User: My target is the chemotaxis protein CheY from Hymenobacter, and my starting design is an 83-residue minibinder.

Target: MPHLSPLRCLVIDDDPLSIQIVENCIASTDFLTSAGSCTSAVQAAEVLRTQSVDLLFLDVEMPLMSGLDLLRTLQNPPLVVLITSSQQYAVEAFEHDVVDYLVKPISYARFLKASQRALELATARPEPATPPETADFTFMKVDTKLVKVIFDEVRYVEALGDYVHVVTGQSKLIVYSTMKAVEEKFPAGLFVRVHRSFIVNLKRVQAIEDNSILIDGKHIPIGQTYTRDVFQRLNKF

Starting binder: SSEEINKAFDLTAEIVALLKKEEKTGDPKLLKKAKKKAKKLAKMIKKMRKKPPKNRQERLQRAGLAKNLPELEKRIEKREAAQ

Where do they meet?

Model: Binder helices 1 and 3 cover the target helix bearing Leu17, Ile21 and Asn24, the stretch from Lys104 to Tyr108, and an acidic loop around Asp15. Every structure and binding effect here is a computed prediction, untested at the bench.

User: What does the binder substitution p.Asp10Asn do?

Model: Asp10 lies against target Ser107 and hydrogen-bonds to the Tyr108 backbone. The substitution is predicted to diminish binding sharply. Asn keeps both contacts, but others disappear, including binder Lys20's salt bridge to target Asp15. The negative charge may help anchor helix 1.

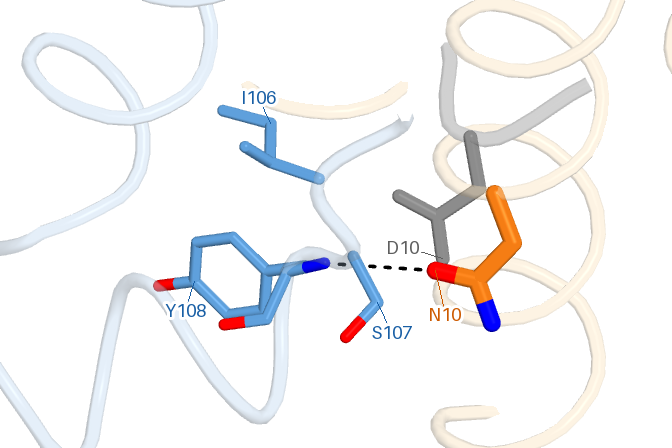
The p.Asp10Asn site beside target Ser107 and Tyr108, with the old side chain gray, the new one orange and target residues blue. Only one of the repeated predictions is pictured each time, with dashes for its possible hydrogen bonds; the text goes by what most predictions agree on, which may be fewer bonds.

User: And p.Gly64Ala?

Model: Gly64, in helix 3, only grazes target Gln20. This variant is predicted to boost binding and becomes the parent sequence. The contact remains faint, so the gain may reflect alanine's greater preference for helices.

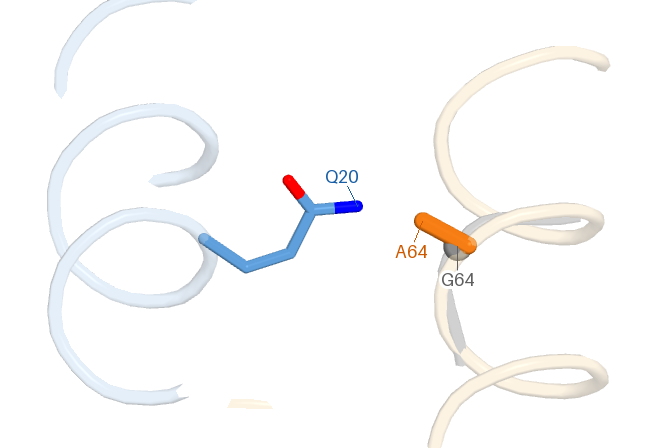
The p.Gly64Ala site near target Gln20.

User: What about p.Asp10Phe, p.Val16His and p.Lys20Ala together?

Model: Asp10 holds the target's Tyr108 backbone, Val16 touches its Leu17, and Lys20 pairs with its Asp15. The trio is predicted to diminish binding greatly, leaving no reliable docking. Two polar links are removed at once, but no single substitution can be blamed.

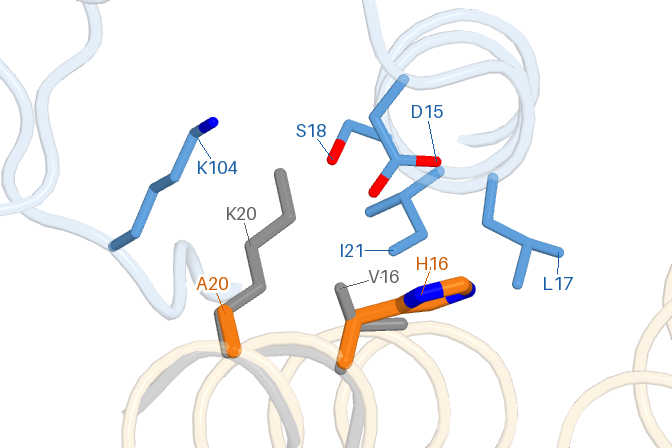
Substitutions p.Val16His and p.Lys20Ala overlaid on the parent pose, near target Asp15, Leu17 and Lys104.

User: How does p.Ala13Glu fare?

Model: Ala13, in helix 1, rests on target Ile21. Glutamate is predicted to diminish binding severely, and the binder's placement becomes uncertain. Burying a charge against this hydrophobic surface is probably costly.

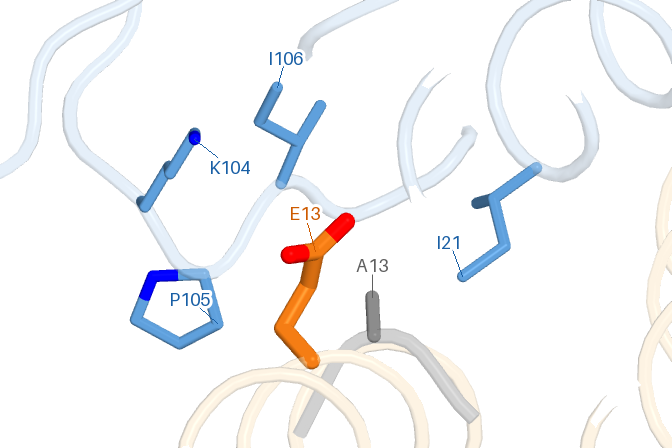
The p.Ala13Glu site beside target Ile21, Pro105 and Ile106.

User: And p.Asp10Ile?

Model: This replaces the aspartate contacting target Ser107 and Tyr108. A steep drop in binding is predicted, with no dependable pose. Isoleucine's side chain cannot hydrogen-bond to the target backbone, which may explain it.

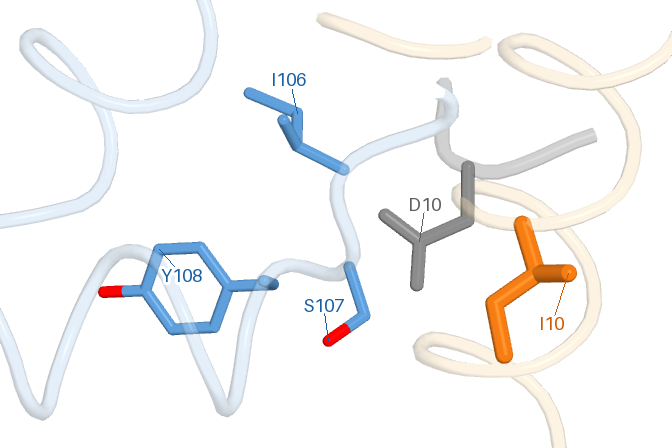
The p.Asp10Ile site beside target Ile106, Ser107 and Tyr108.

User: What happens with p.Asn68Glu?

Model: Asn68, in helix 3, touches target Leu17. The variant is predicted to diminish binding strongly and finds no settled position. A longer, charged side chain may be unwelcome by that nonpolar surface.

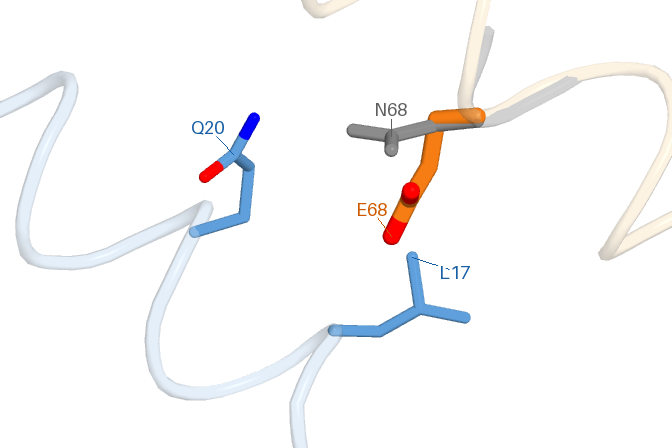
Substitution p.Asn68Glu overlaid on the parent pose, near target Leu17 and Gln20.

User: Suppose I combine p.Phe9Trp, p.Val16Asn and p.Gln57Ala?

Model: Phe9 meets target Asn24, Val16 meets target Leu17, and Gln57 hydrogen-bonds to the target's Ala27 backbone. Together they are predicted to diminish binding heavily, and no convincing complex forms. Added bulk, lost hydrophobic contact or the missing hydrogen bond could each contribute.

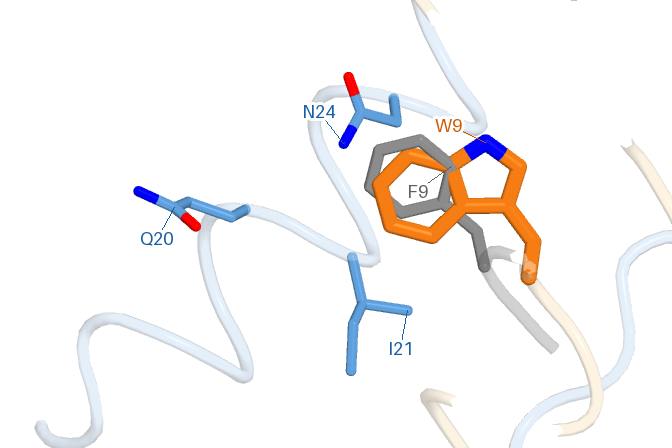
The p.Phe9Trp site near target Gln20, Ile21 and Asn24.

User: And p.Asn6His with p.Ala13Val and p.Arg75Phe?

Model: Asn6 hydrogen-bonds to target Ser28 and touches Tyr108, while Ala13 and Arg75 lean on target Ile21 and Leu17, respectively. Predicted binding falls far below that of the parent sequence. Without a trustworthy pose, the contacts cannot say which substitution is responsible.

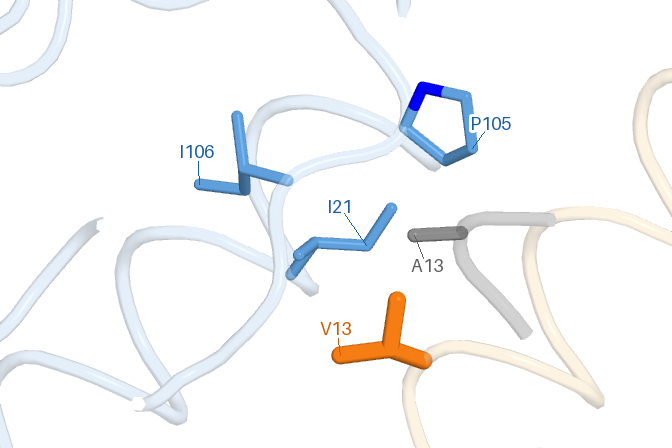
The p.Ala13Val site beside target Ile21, Pro105 and Ile106.

User: What does p.Gln61Met do?

Model: Gln61, in helix 3, hydrogen-bonds to target Asn24 and Ser28. Methionine is predicted to diminish binding sharply, leaving the docking unresolved. It is similar in length but lacks the amide, suggesting that hydrogen bonding matters here.

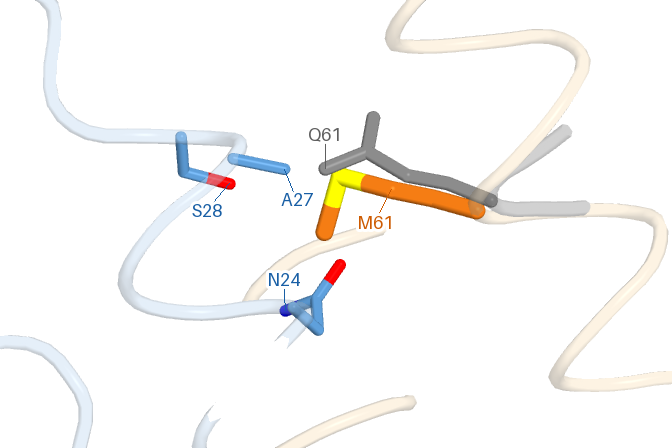
Substitution p.Gln61Met overlaid on the parent pose, near target Asn24, Ala27 and Ser28.

User: How about p.Ala13Phe?

Model: Ala13 offers just a methyl group to target Ile21. This substitution is predicted to boost binding, and joins Ala64 in the parent sequence. The ring reaches target Ile21, Cys25, Pro105 and Ile106, apparently filling a hydrophobic pocket.

The binder also shifts. Its Phe9 leaves target Asn24 for Cys25 and Tyr108, and its Leu60 meets target Ser28. Binder Asn6 loses its hydrogen bond to that serine, and Asp10 slips off target Ser107.

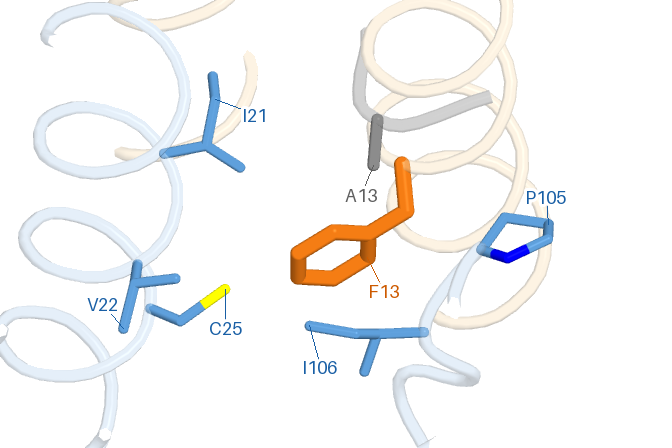
The p.Ala13Phe site among target Ile21, Cys25, Pro105 and Ile106.

User: And p.Glu77Lys?

Model: Glu77, in helix 3, has no lasting contact with the target. Reversing its charge is predicted to leave binding essentially unchanged, so the parent sequence stays. Lysine makes no steady contact either, which probably explains the indifference.

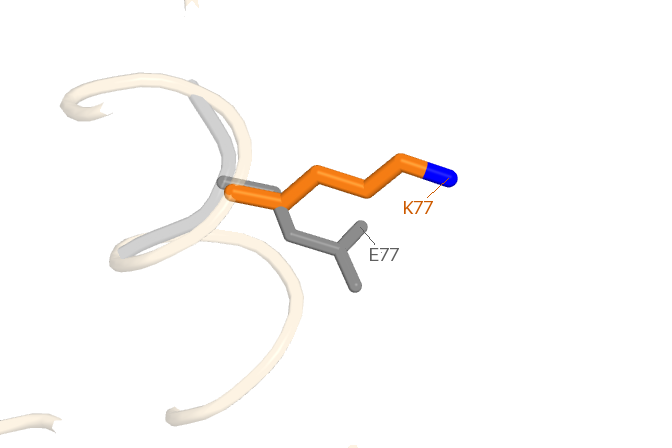
The p.Glu77Lys site, with no target residue close enough to draw.

User: What about p.Asn6Ala, p.Phe13Lys and p.Val16Ala?

Model: Asn6 touches target Tyr108, Phe13 occupies the pocket, and Val16 contacts target Leu17. This variant is predicted to diminish binding greatly and has no credible pose. A charge in the pocket is a plausible cause, though both alanines also remove packing surface.

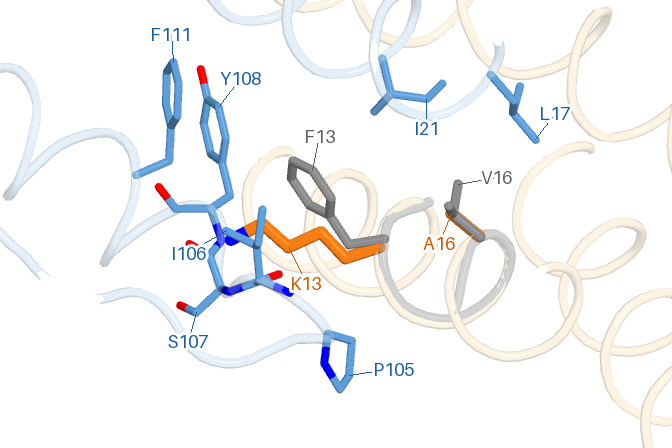
Substitutions p.Phe13Lys and p.Val16Ala overlaid on the parent pose, near target Leu17, Ile21, Pro105 and Ile106.

User: And p.Phe13Glu, p.Lys67Ile and p.Asn68Phe?

Model: Besides Phe13's pocket contacts, Lys67 touches target Asn24, and Asn68 now hydrogen-bonds to that residue and lies against target Ile21. A large loss of binding is predicted, with no clear docking. Glu13 echoes the earlier unfavorable glutamate, but its share cannot be separated from the others.

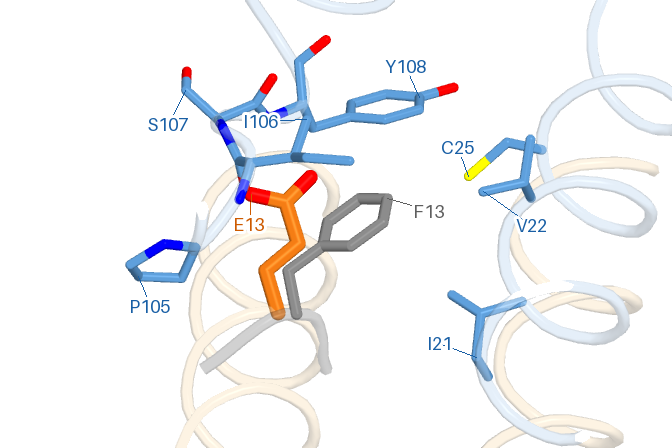
Substitution p.Phe13Glu overlaid on the parent pose, among target Ile21, Cys25, Pro105 and Ile106.

User: What does p.Phe13Leu do?

Model: Phe13 spans from target Ile21 and Cys25 to Pro105 and Ile106. Leucine is predicted to diminish binding severely, with no reliable placement. Being hydrophobic is apparently insufficient, and the ring's reach and flat shape may suit this pocket.

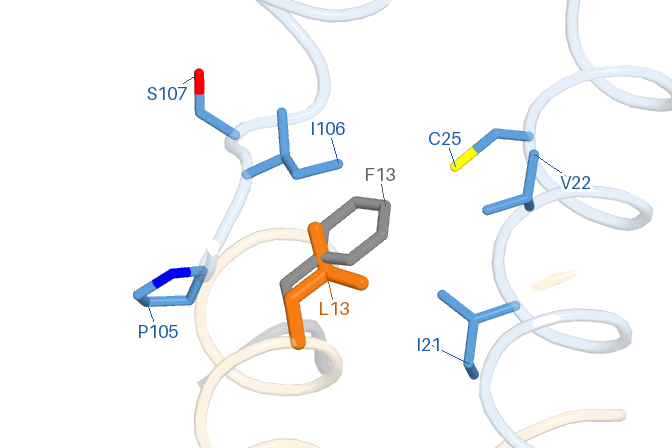
The p.Phe13Leu site among target Ile21, Cys25, Pro105 and Ile106.

User: How does p.Asn68Glu fare in the current parent sequence?

Model: Here Asn68 touches target Ile21 and hydrogen-bonds to Asn24. Glutamate is again predicted to diminish binding strongly. It lies against target Gln20 and Ile21 without that hydrogen bond. Binder Lys20 gains links to target Asp15 and Ser18, but binder Thr12 loses target Ile21, among other shifts. Both backgrounds suggest a preference for the shorter, neutral amide.

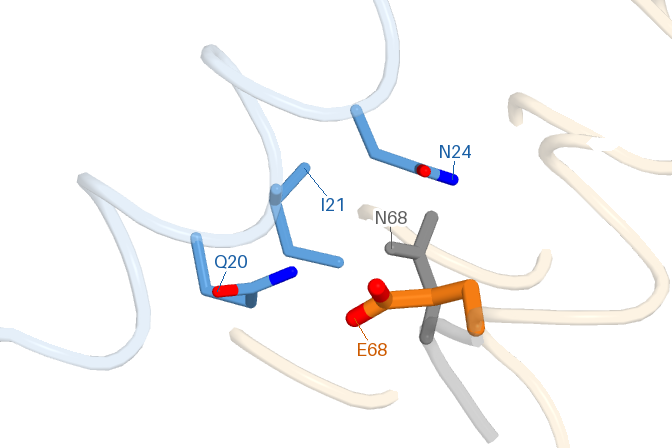
The p.Asn68Glu site beside target Gln20, Ile21 and Asn24.

User: And p.Asp10Leu?

Model: Asp10 still hydrogen-bonds to the target's Tyr108 backbone. Predicted binding drops steeply, and the pose becomes uncertain. Taken with the Asn and Ile results, this suggests a need for the carboxylate, whose charge would suit the exposed backbone NH groups at the start of a target helix.

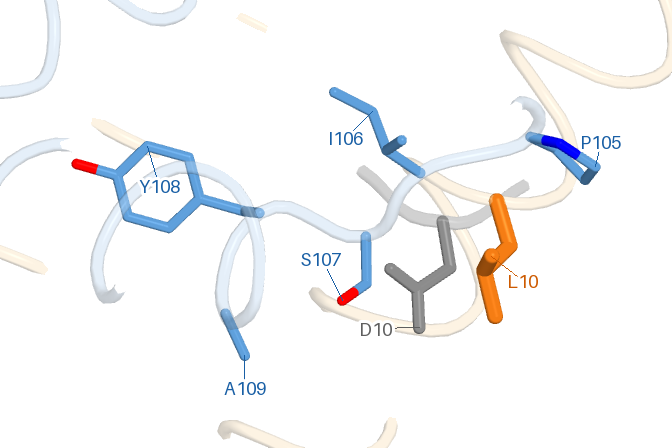
The p.Asp10Leu site beside target Ser107, Tyr108 and Ala109.

User: What about p.Ala17Tyr, p.Glu71Leu and p.Leu72Ile?

Model: Ala17 touches target Pro105, Glu71 target Gln20, and Leu72 target Leu17. The combination is predicted to boost binding and becomes the parent sequence. Tyr17 covers target Lys104 and Pro105, Leu71 stays on Gln20, and Ile72 only brushes Leu17.

Elsewhere, binder Phe13 trades target Pro105 for Tyr108, Val16 reaches target Ser18, and Lys20 pairs with target Asp14. Tyrosine's broader packing may help, but no variant isolates it.

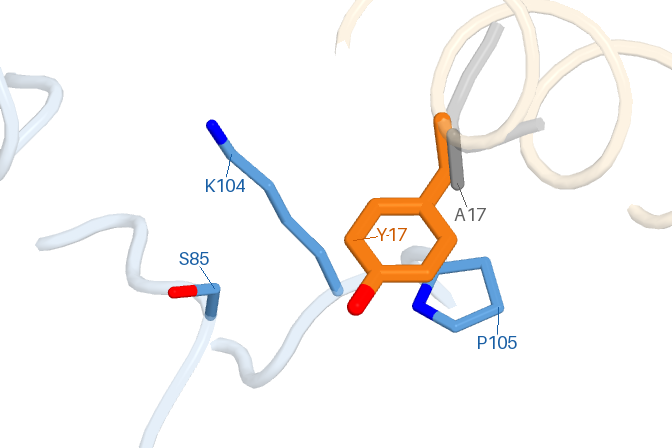
The p.Ala17Tyr site near target Ser85, Lys104 and Pro105.

User: Which design is best overall?

Model: The one carrying p.Ala13Phe, p.Ala17Tyr, p.Gly64Ala, p.Glu71Leu and p.Leu72Ile. It has a confidently modelled interface and is predicted to bind far better than the starting design.

Its sequence: SSEEINKAFDLTFEIVYLLKKEEKTGDPKLLKKAKKKAKKLAKMIKKMRKKPPKNRQERLQRAALAKNLPLIEKRIEKREAAQ

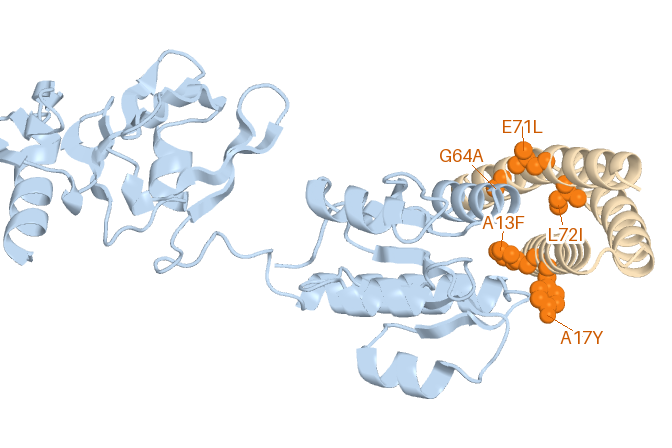
The final complex, with the target pale blue, the binder pale orange and side chains that differ from the start as orange spheres.

User: So what does this target want from a binder?

Model: The predictions favor phenylalanine at binder position 13, against target Ile21, Cys25, Ile106 and Tyr108, and aspartate at 10 for the target's Tyr108 backbone. On helix 3, they favor alanine over glycine at 64 and neutral amides at 61 and 68, which end up hydrogen-bonding to target Tyr108 and Asn24, respectively.

With less direct evidence, they favor hydrophobic packing from binder Phe9, Val16 and Tyr17, and positive charges facing target acids: binder Lys20 with Asp13, Asp14 and Asp59, Arg75 with Asp15, and Arg56 with Asp30.

They argue against charge or leucine at binder position 13, neutral replacements for Asp10, methionine at 61 and glutamate at 68.